Side-chain choices in a minibinder for a DUF1318 protein

The target is a DUF1318 domain-containing protein from Enterobacterales: MSTLFKAGKFRTGVAALTLMVSSSAFALTLDEAKQQGLAGETFSGYIAPVESAASRDDVKKLVKEINVARSQKYSELAQGNRMKADEVAKIAGQKLVTRAAKGEYVLGINGQWLKK

The starting binder has 76 residues: QNLTPEEIQIFRYFAAGYKHFGEDRGGAIFQDFANKVEKEGFDSVTEDDLAALRSVMGLFISKDSVLEMIKLYQAL

A model of the two together, with the target as the first chain:
């Protein structure tokens, strides 16, 4: 575990520098994963891990959590709009892939990763 | 009835997305749809236009479902 960093003015000769870092303080967010090229949007409406990051437990956890939440949202919207959930998801996917920021990875309809 | 410029732009976004991945036929279908609606109005949309959209999207598409899809896209 990290130590807590404690600093006022730059005074040496006082207590040791301590950094307190908890694993929850470093929980991977969707925005961080996209910016770091660890996961990306797909035309299906669900995020996928980029191949080089697919074995990371934090990436696997994030992808599962985001996609479960999205599946629930798409099902809710599908009921309200007389559409199937996978149809809603595909519409969302087109929006999310199109709007992905420069430098983010997206999975193309051809199954190939592309950096925007 | 016509679509707003913002609503028409959704189909231009779809076109750009397909063209970005080299799917030029799909891109052209979306672009042609956007151009037709912009120039001639949504009332001009024919069954052939809708069939072209179905062929690209793999979804059931009718005039009513296009309007629902636009509203859904904007809510997402």
């Amino acid at each position: 575990m990290s130590t807590l960093f404690k600093a006022g003015k730059f005074r040496t000769g006082v207590a040791a520098l301590t950094l307190m870092v908890s694993s929850s303080a470093f929980a991977l967010t969707l925005d961080e994963a996209k910016q770091q090229g660890l996961a990306g949007e797909t035309f299906s409406g669900y995020i996928a891990p980029v191949e080089s990051a697919a074995s990371r437990d934090d990436v696997k956890k994030l992808v599962k959590e985001i996609n479960v939440a999205r599946s629930q949202k798409y099902s809710e919207l599908a009921q309200g709009n007389r559409m199937k959930a996978d149809e809603v998801a595909k519409i969302a996917g087109q929006k999310l892939v199109t709007r992905a920021a420069k430098g983010e990875y997206v999975l193309g309809i051809n199954g190939q990763w592309l950096k925007k | 009835q016509n679509l707003t410029p913002e609503e028409i732009q959704i189909f231009r976004y779809f076109a750009a997305g397909y063209k970005h991945f080299g799917e030029d036929r799909g891109g052209a279908i979306f672009q042609d749809f956007a151009n037709k609606v912009e120039k001639e109005g949504f009332d001009s949309v024919t069954e052939d236009d809708l069939a072209a959209l179905r062929s690209v999207m793999g979804l059931f598409i009718s005039k009513d479902s296009v309007l629902e899809m636009i509203k859904l896209y904007q809510a997402l």

The site combines a helical surface, where the target's nonpolar L77, M83, V88 and I91 lie among charged residues, with a strand-and-loop patch that includes V106, I109 and L114. Binder helix 4 meets the helical surface, and helix 1 reaches the patch. All structures and outcomes here come from computed predictions, not measurements. Each trial mutates the template, the best design so far, and is judged against it.

Trial 1 makes L76→D at the binder's last residue, which touches target I91 and A92. With this mutation, predicted association deteriorates sharply. No reliable pose emerges, but a carboxylate probably suits these nonpolar neighbours poorly.

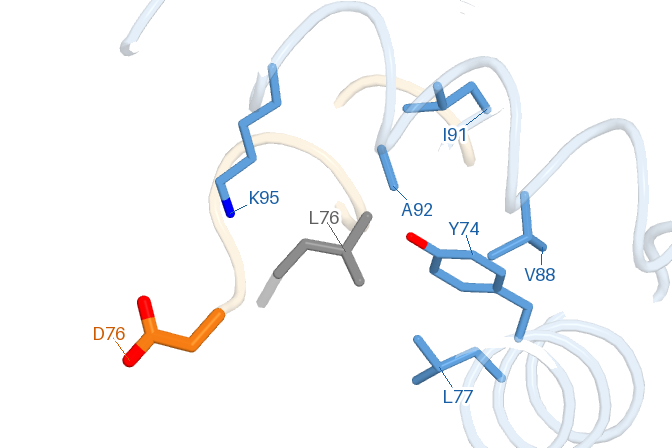
L76→D near target I91 and A92, with the old side chain gray, the new one orange and target residues blue. Throughout, dashed lines are the polar contacts of just the one model drawn; the text counts only contacts that most of the models share.

Trial 2 makes E68→S in helix 4, where the glutamate grazes target N81. The modelled binder is about as sticky as before, and the template stays. Serine finds no steady contact, suggesting that the glutamate contributes little.

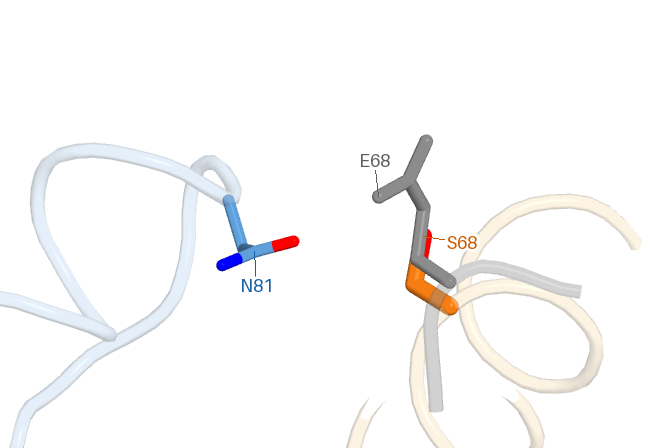
E68→S beside target N81.

Trial 3 makes L72→F in helix 4, replacing a leucine that rests against target L77, M83, V88 and I91. The mutation yields a looser binder in the prediction. The pose is uncertain, though the ring may be too bulky for this spot.

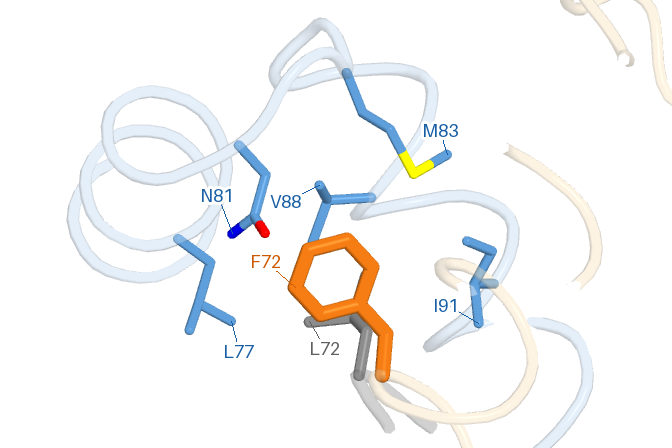
L72→F among target L77, M83, V88 and I91.

Trial 4 makes L59→W at a loop residue touching target E87 and K90. Relative to the template, computed association hardly changes, and leucine stays. Tryptophan meets target M83, E87 and I91, apparently trading one set of contacts for another of similar worth.

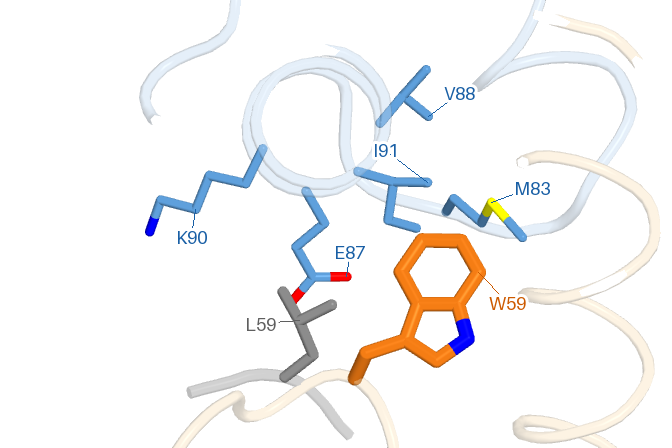
L59→W near target M83, E87, K90 and I91.

Trial 5 makes L76→F at the terminal leucine beside target I91 and A92. Predicted association holds about level, so the template is unchanged. Phenylalanine keeps both contacts and reaches target Y74 and L77, while its backbone hydrogen-bonds to target K95. The position seems to accept a larger hydrophobe without rewarding it.

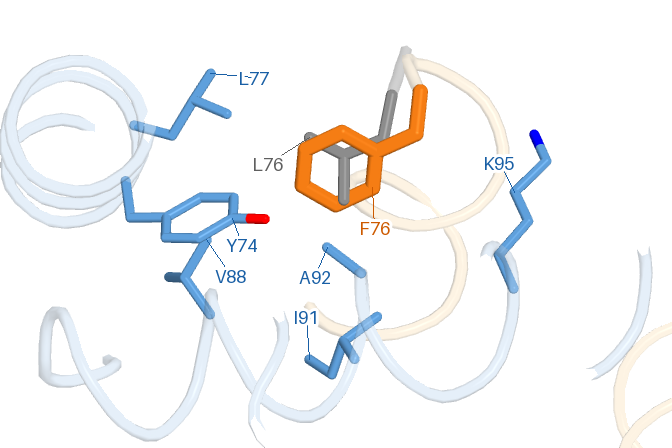
L76→F with target Y74, L77, I91, A92 and K95.

Trial 6 makes L72→V, shortening the side chain that meets target L77, M83, V88 and I91. This renders the modelled binder much stickier, and the variant becomes the template. Valine exchanges target L77 for N81 and keeps the other partners. Elsewhere, binder Y18 gains packing and a hydrogen bond with target Q94, and binder L76 reaches target Y74. The smaller residue may let the whole binder seat better.

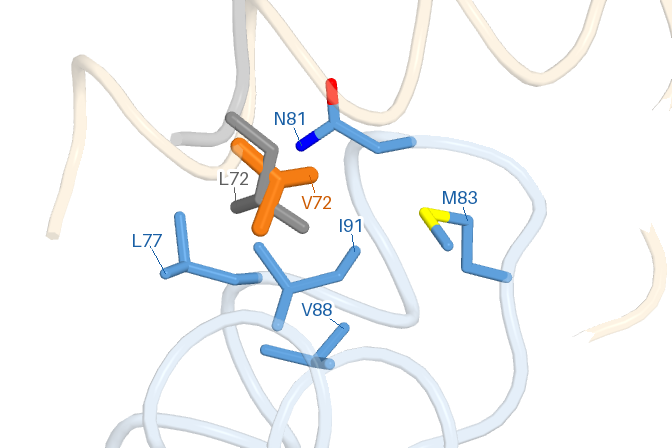
L72→V among target L77, N81, M83, V88 and I91.

Trial 7 makes F30→R in helix 2, where the ring only brushes target Q94. The result is a far looser predicted binder. Arginine has no steady target partner, and binder Y18 loses its hydrogen bond to target Q94. The phenylalanine may support the binder's own fold.

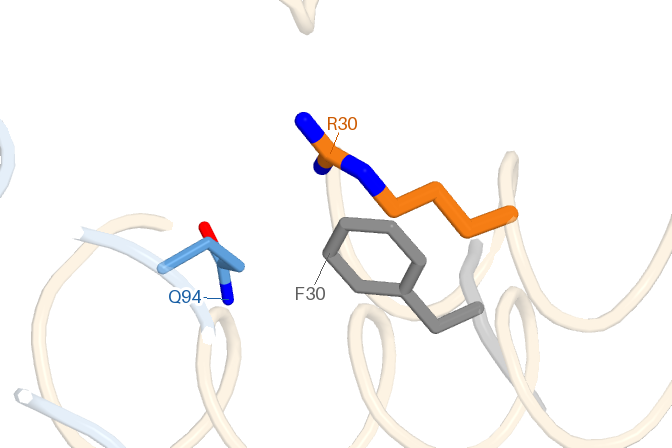
F30→R near target Q94.

Trial 8 makes Y18→A in helix 1. The tyrosine touches target F43, T98 and I109, as well as its hydrogen-bond partner Q94. Compared with the template, computed association weakens. Alanine keeps no lasting contact, presumably because it is too short.

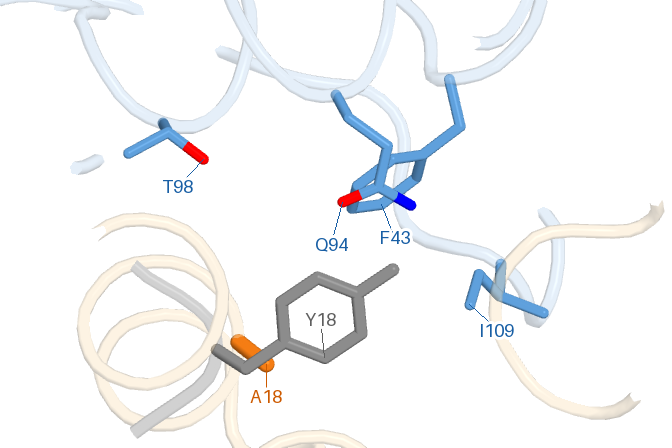
Y18→A with target F43, Q94, T98 and I109.

Trial 9 makes F14→I in helix 1, where the ring lies against target Q94. With this mutation, predicted association deteriorates. Isoleucine touches the same residue, so the contacts do not explain the loss.

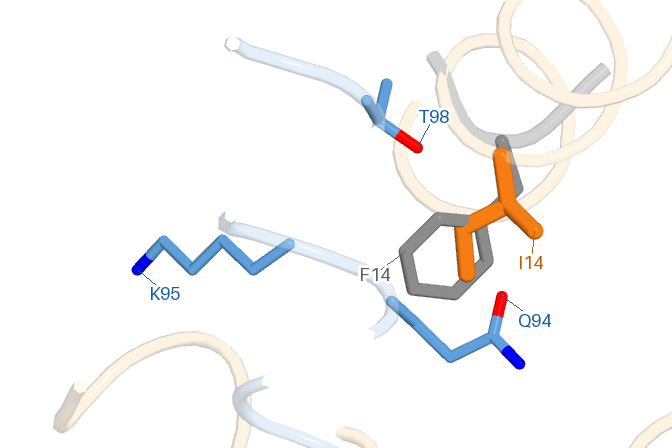
F14→I near target Q94, K95 and T98.

Trial 10 makes E68→R, replacing a glutamate that now skims target N81, R82 and M83. The modelled binder becomes stickier, and the mutation joins V72 in the template. Arginine hydrogen-bonds to the backbone of target N81, and binder D64 gains a salt bridge with target R82. These gains may outweigh the repulsion between the two nearby arginines.

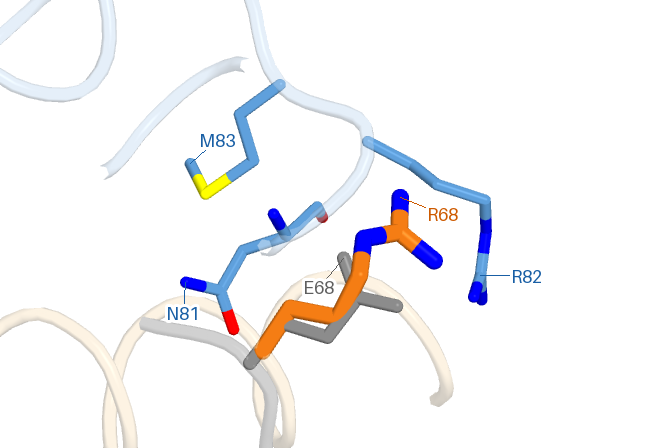
E68→R beside target N81, R82 and M83.

Trial 11 makes H20→W in helix 1, where histidine touches target K116. This yields a predicted binder roughly equivalent to the template and is not kept. Tryptophan spreads across target L114, K115 and K116, but binder D64 loses its salt bridge, perhaps offsetting any gain.

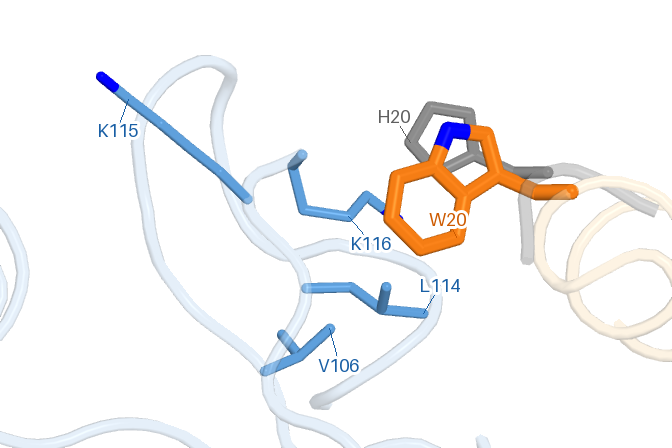
H20→W with target L114, K115 and K116.

Trial 12 makes V72→L, restoring leucine where valine contacts target N81, M83, V88 and I91. Relative to the template, computed association weakens greatly. Leucine regains target L77, and binder Y13 meets target T98, but binder L76 loses target Y74 and L77, and the D64 salt bridge disappears. Extra length here again seems to disturb neighbouring contacts.

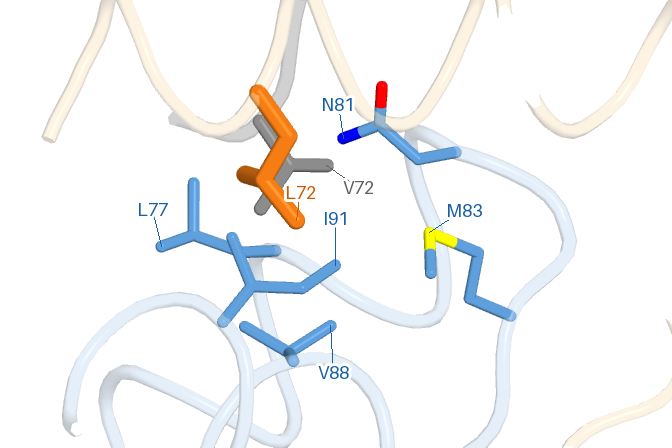
V72→L among target L77, N81, M83, V88 and I91.

Trial 13 makes Y73→V in helix 4. The tyrosine lies against target I91 and K95, with a backbone hydrogen bond to the latter. With valine, predicted association deteriorates. The hydrogen bond survives, but the packing is lost, as are the binder's D64 salt bridge and its V72 contact with target M83. New helix 1 contacts apparently fail to compensate.

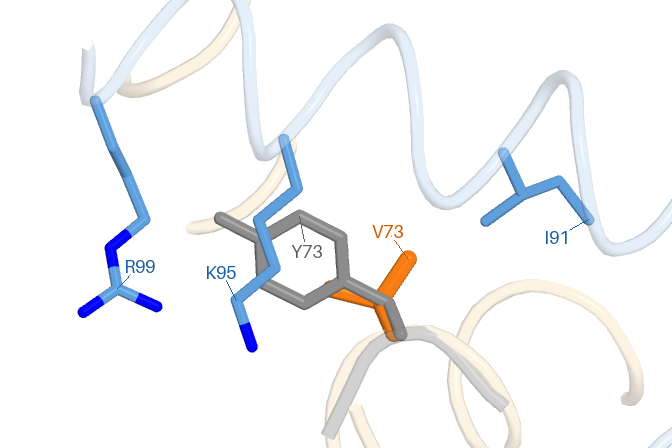
Y73→V near target I91, K95 and R99.

Trial 14 makes L76→D on the current template, where the leucine touches target Y74, L77, I91 and A92. This renders the modelled binder far less sticky. Aspartate makes only a backbone hydrogen bond to target K73, so lost hydrophobic packing is the likely cause.

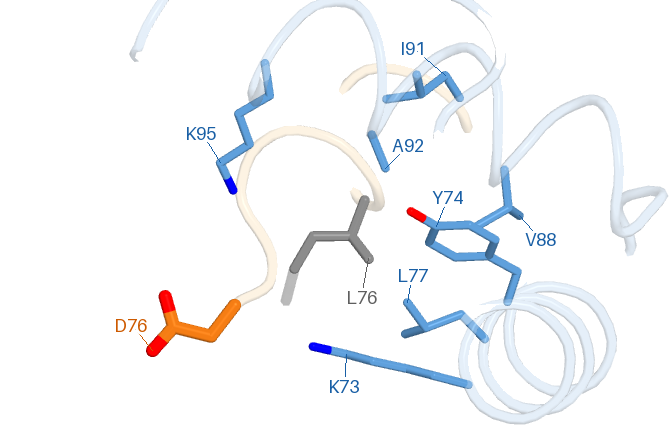
L76→D with target K73, Y74, L77, I91 and A92.

Trial 15 makes M69→W in helix 4, where methionine rests on target I91. The mutation is predicted to yield a looser binder. Tryptophan retains that contact, but binder Y18 loses its hydrogen bond to target Q94. The rigid ring may shift how the binder sits.

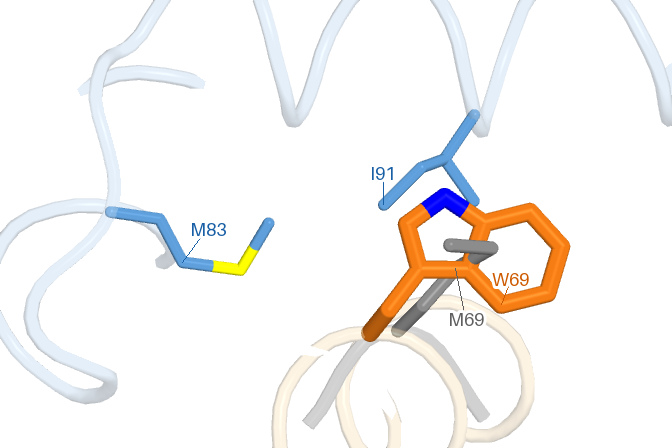
M69→W beside target M83 and I91.

Trial 16 makes I61→R at a loop residue with no persistent target contact. Relative to the template, computed association strengthens greatly, and the mutation is kept. Arginine forms a salt bridge with target E87, while binder M57 and L59 gain contacts with target K90 and I91, respectively. The charge pair plausibly draws the loop onto the target helix.

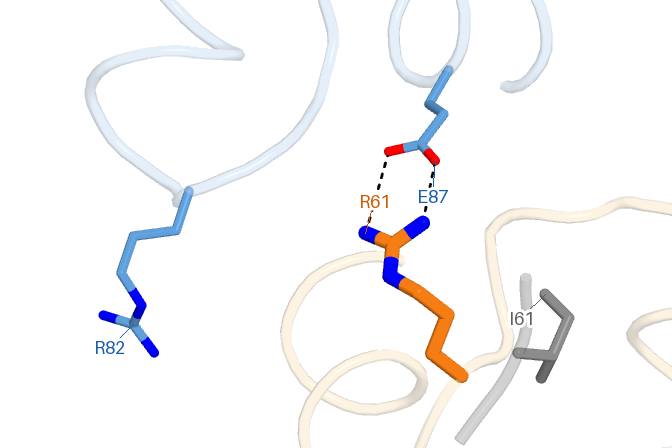
I61→R near target R82 and E87.

The best design carries I61→R + E68→R + L72→V and is predicted, with a confidently modelled interface, to bind far better than the start: QNLTPEEIQIFRYFAAGYKHFGEDRGGAIFQDFANKVEKEGFDSVTEDDLAALRSVMGLFRSKDSVLRMIKVYQAL

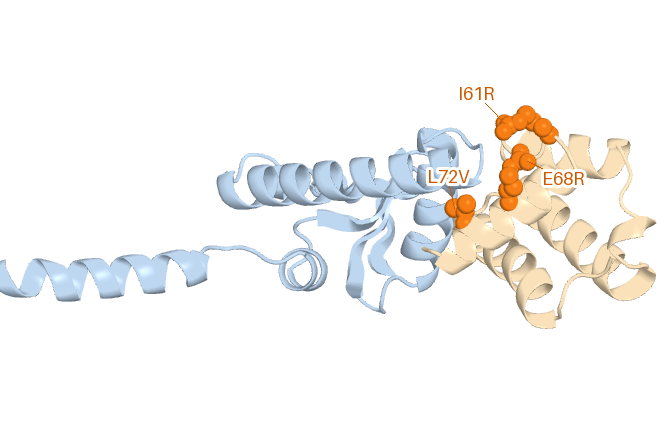
The whole final complex, with the target pale blue, the binder pale orange and the side chains of I61→R + E68→R + L72→V as orange spheres.

The predictions favor a binder with closely fitted hydrophobes around target I91: a small valine at 72, methionine at 69, tyrosine at 73, and leucine or phenylalanine at 76. On helix 1, they favor the aromatic F14 and Y18 against target Q94, while binder F21, never varied here, covers target F43, V97 and the strands. Arginine is preferred at binder position 61, opposite target E87, and at 68, near target N81 and R82. The choices to avoid are leucine or phenylalanine at 72, tryptophan at 69, aspartate at 76, arginine at 30, and smaller aliphatic replacements for the rings at 14, 18 and 73. Extra bulk at 20 or 59 brings no predicted benefit.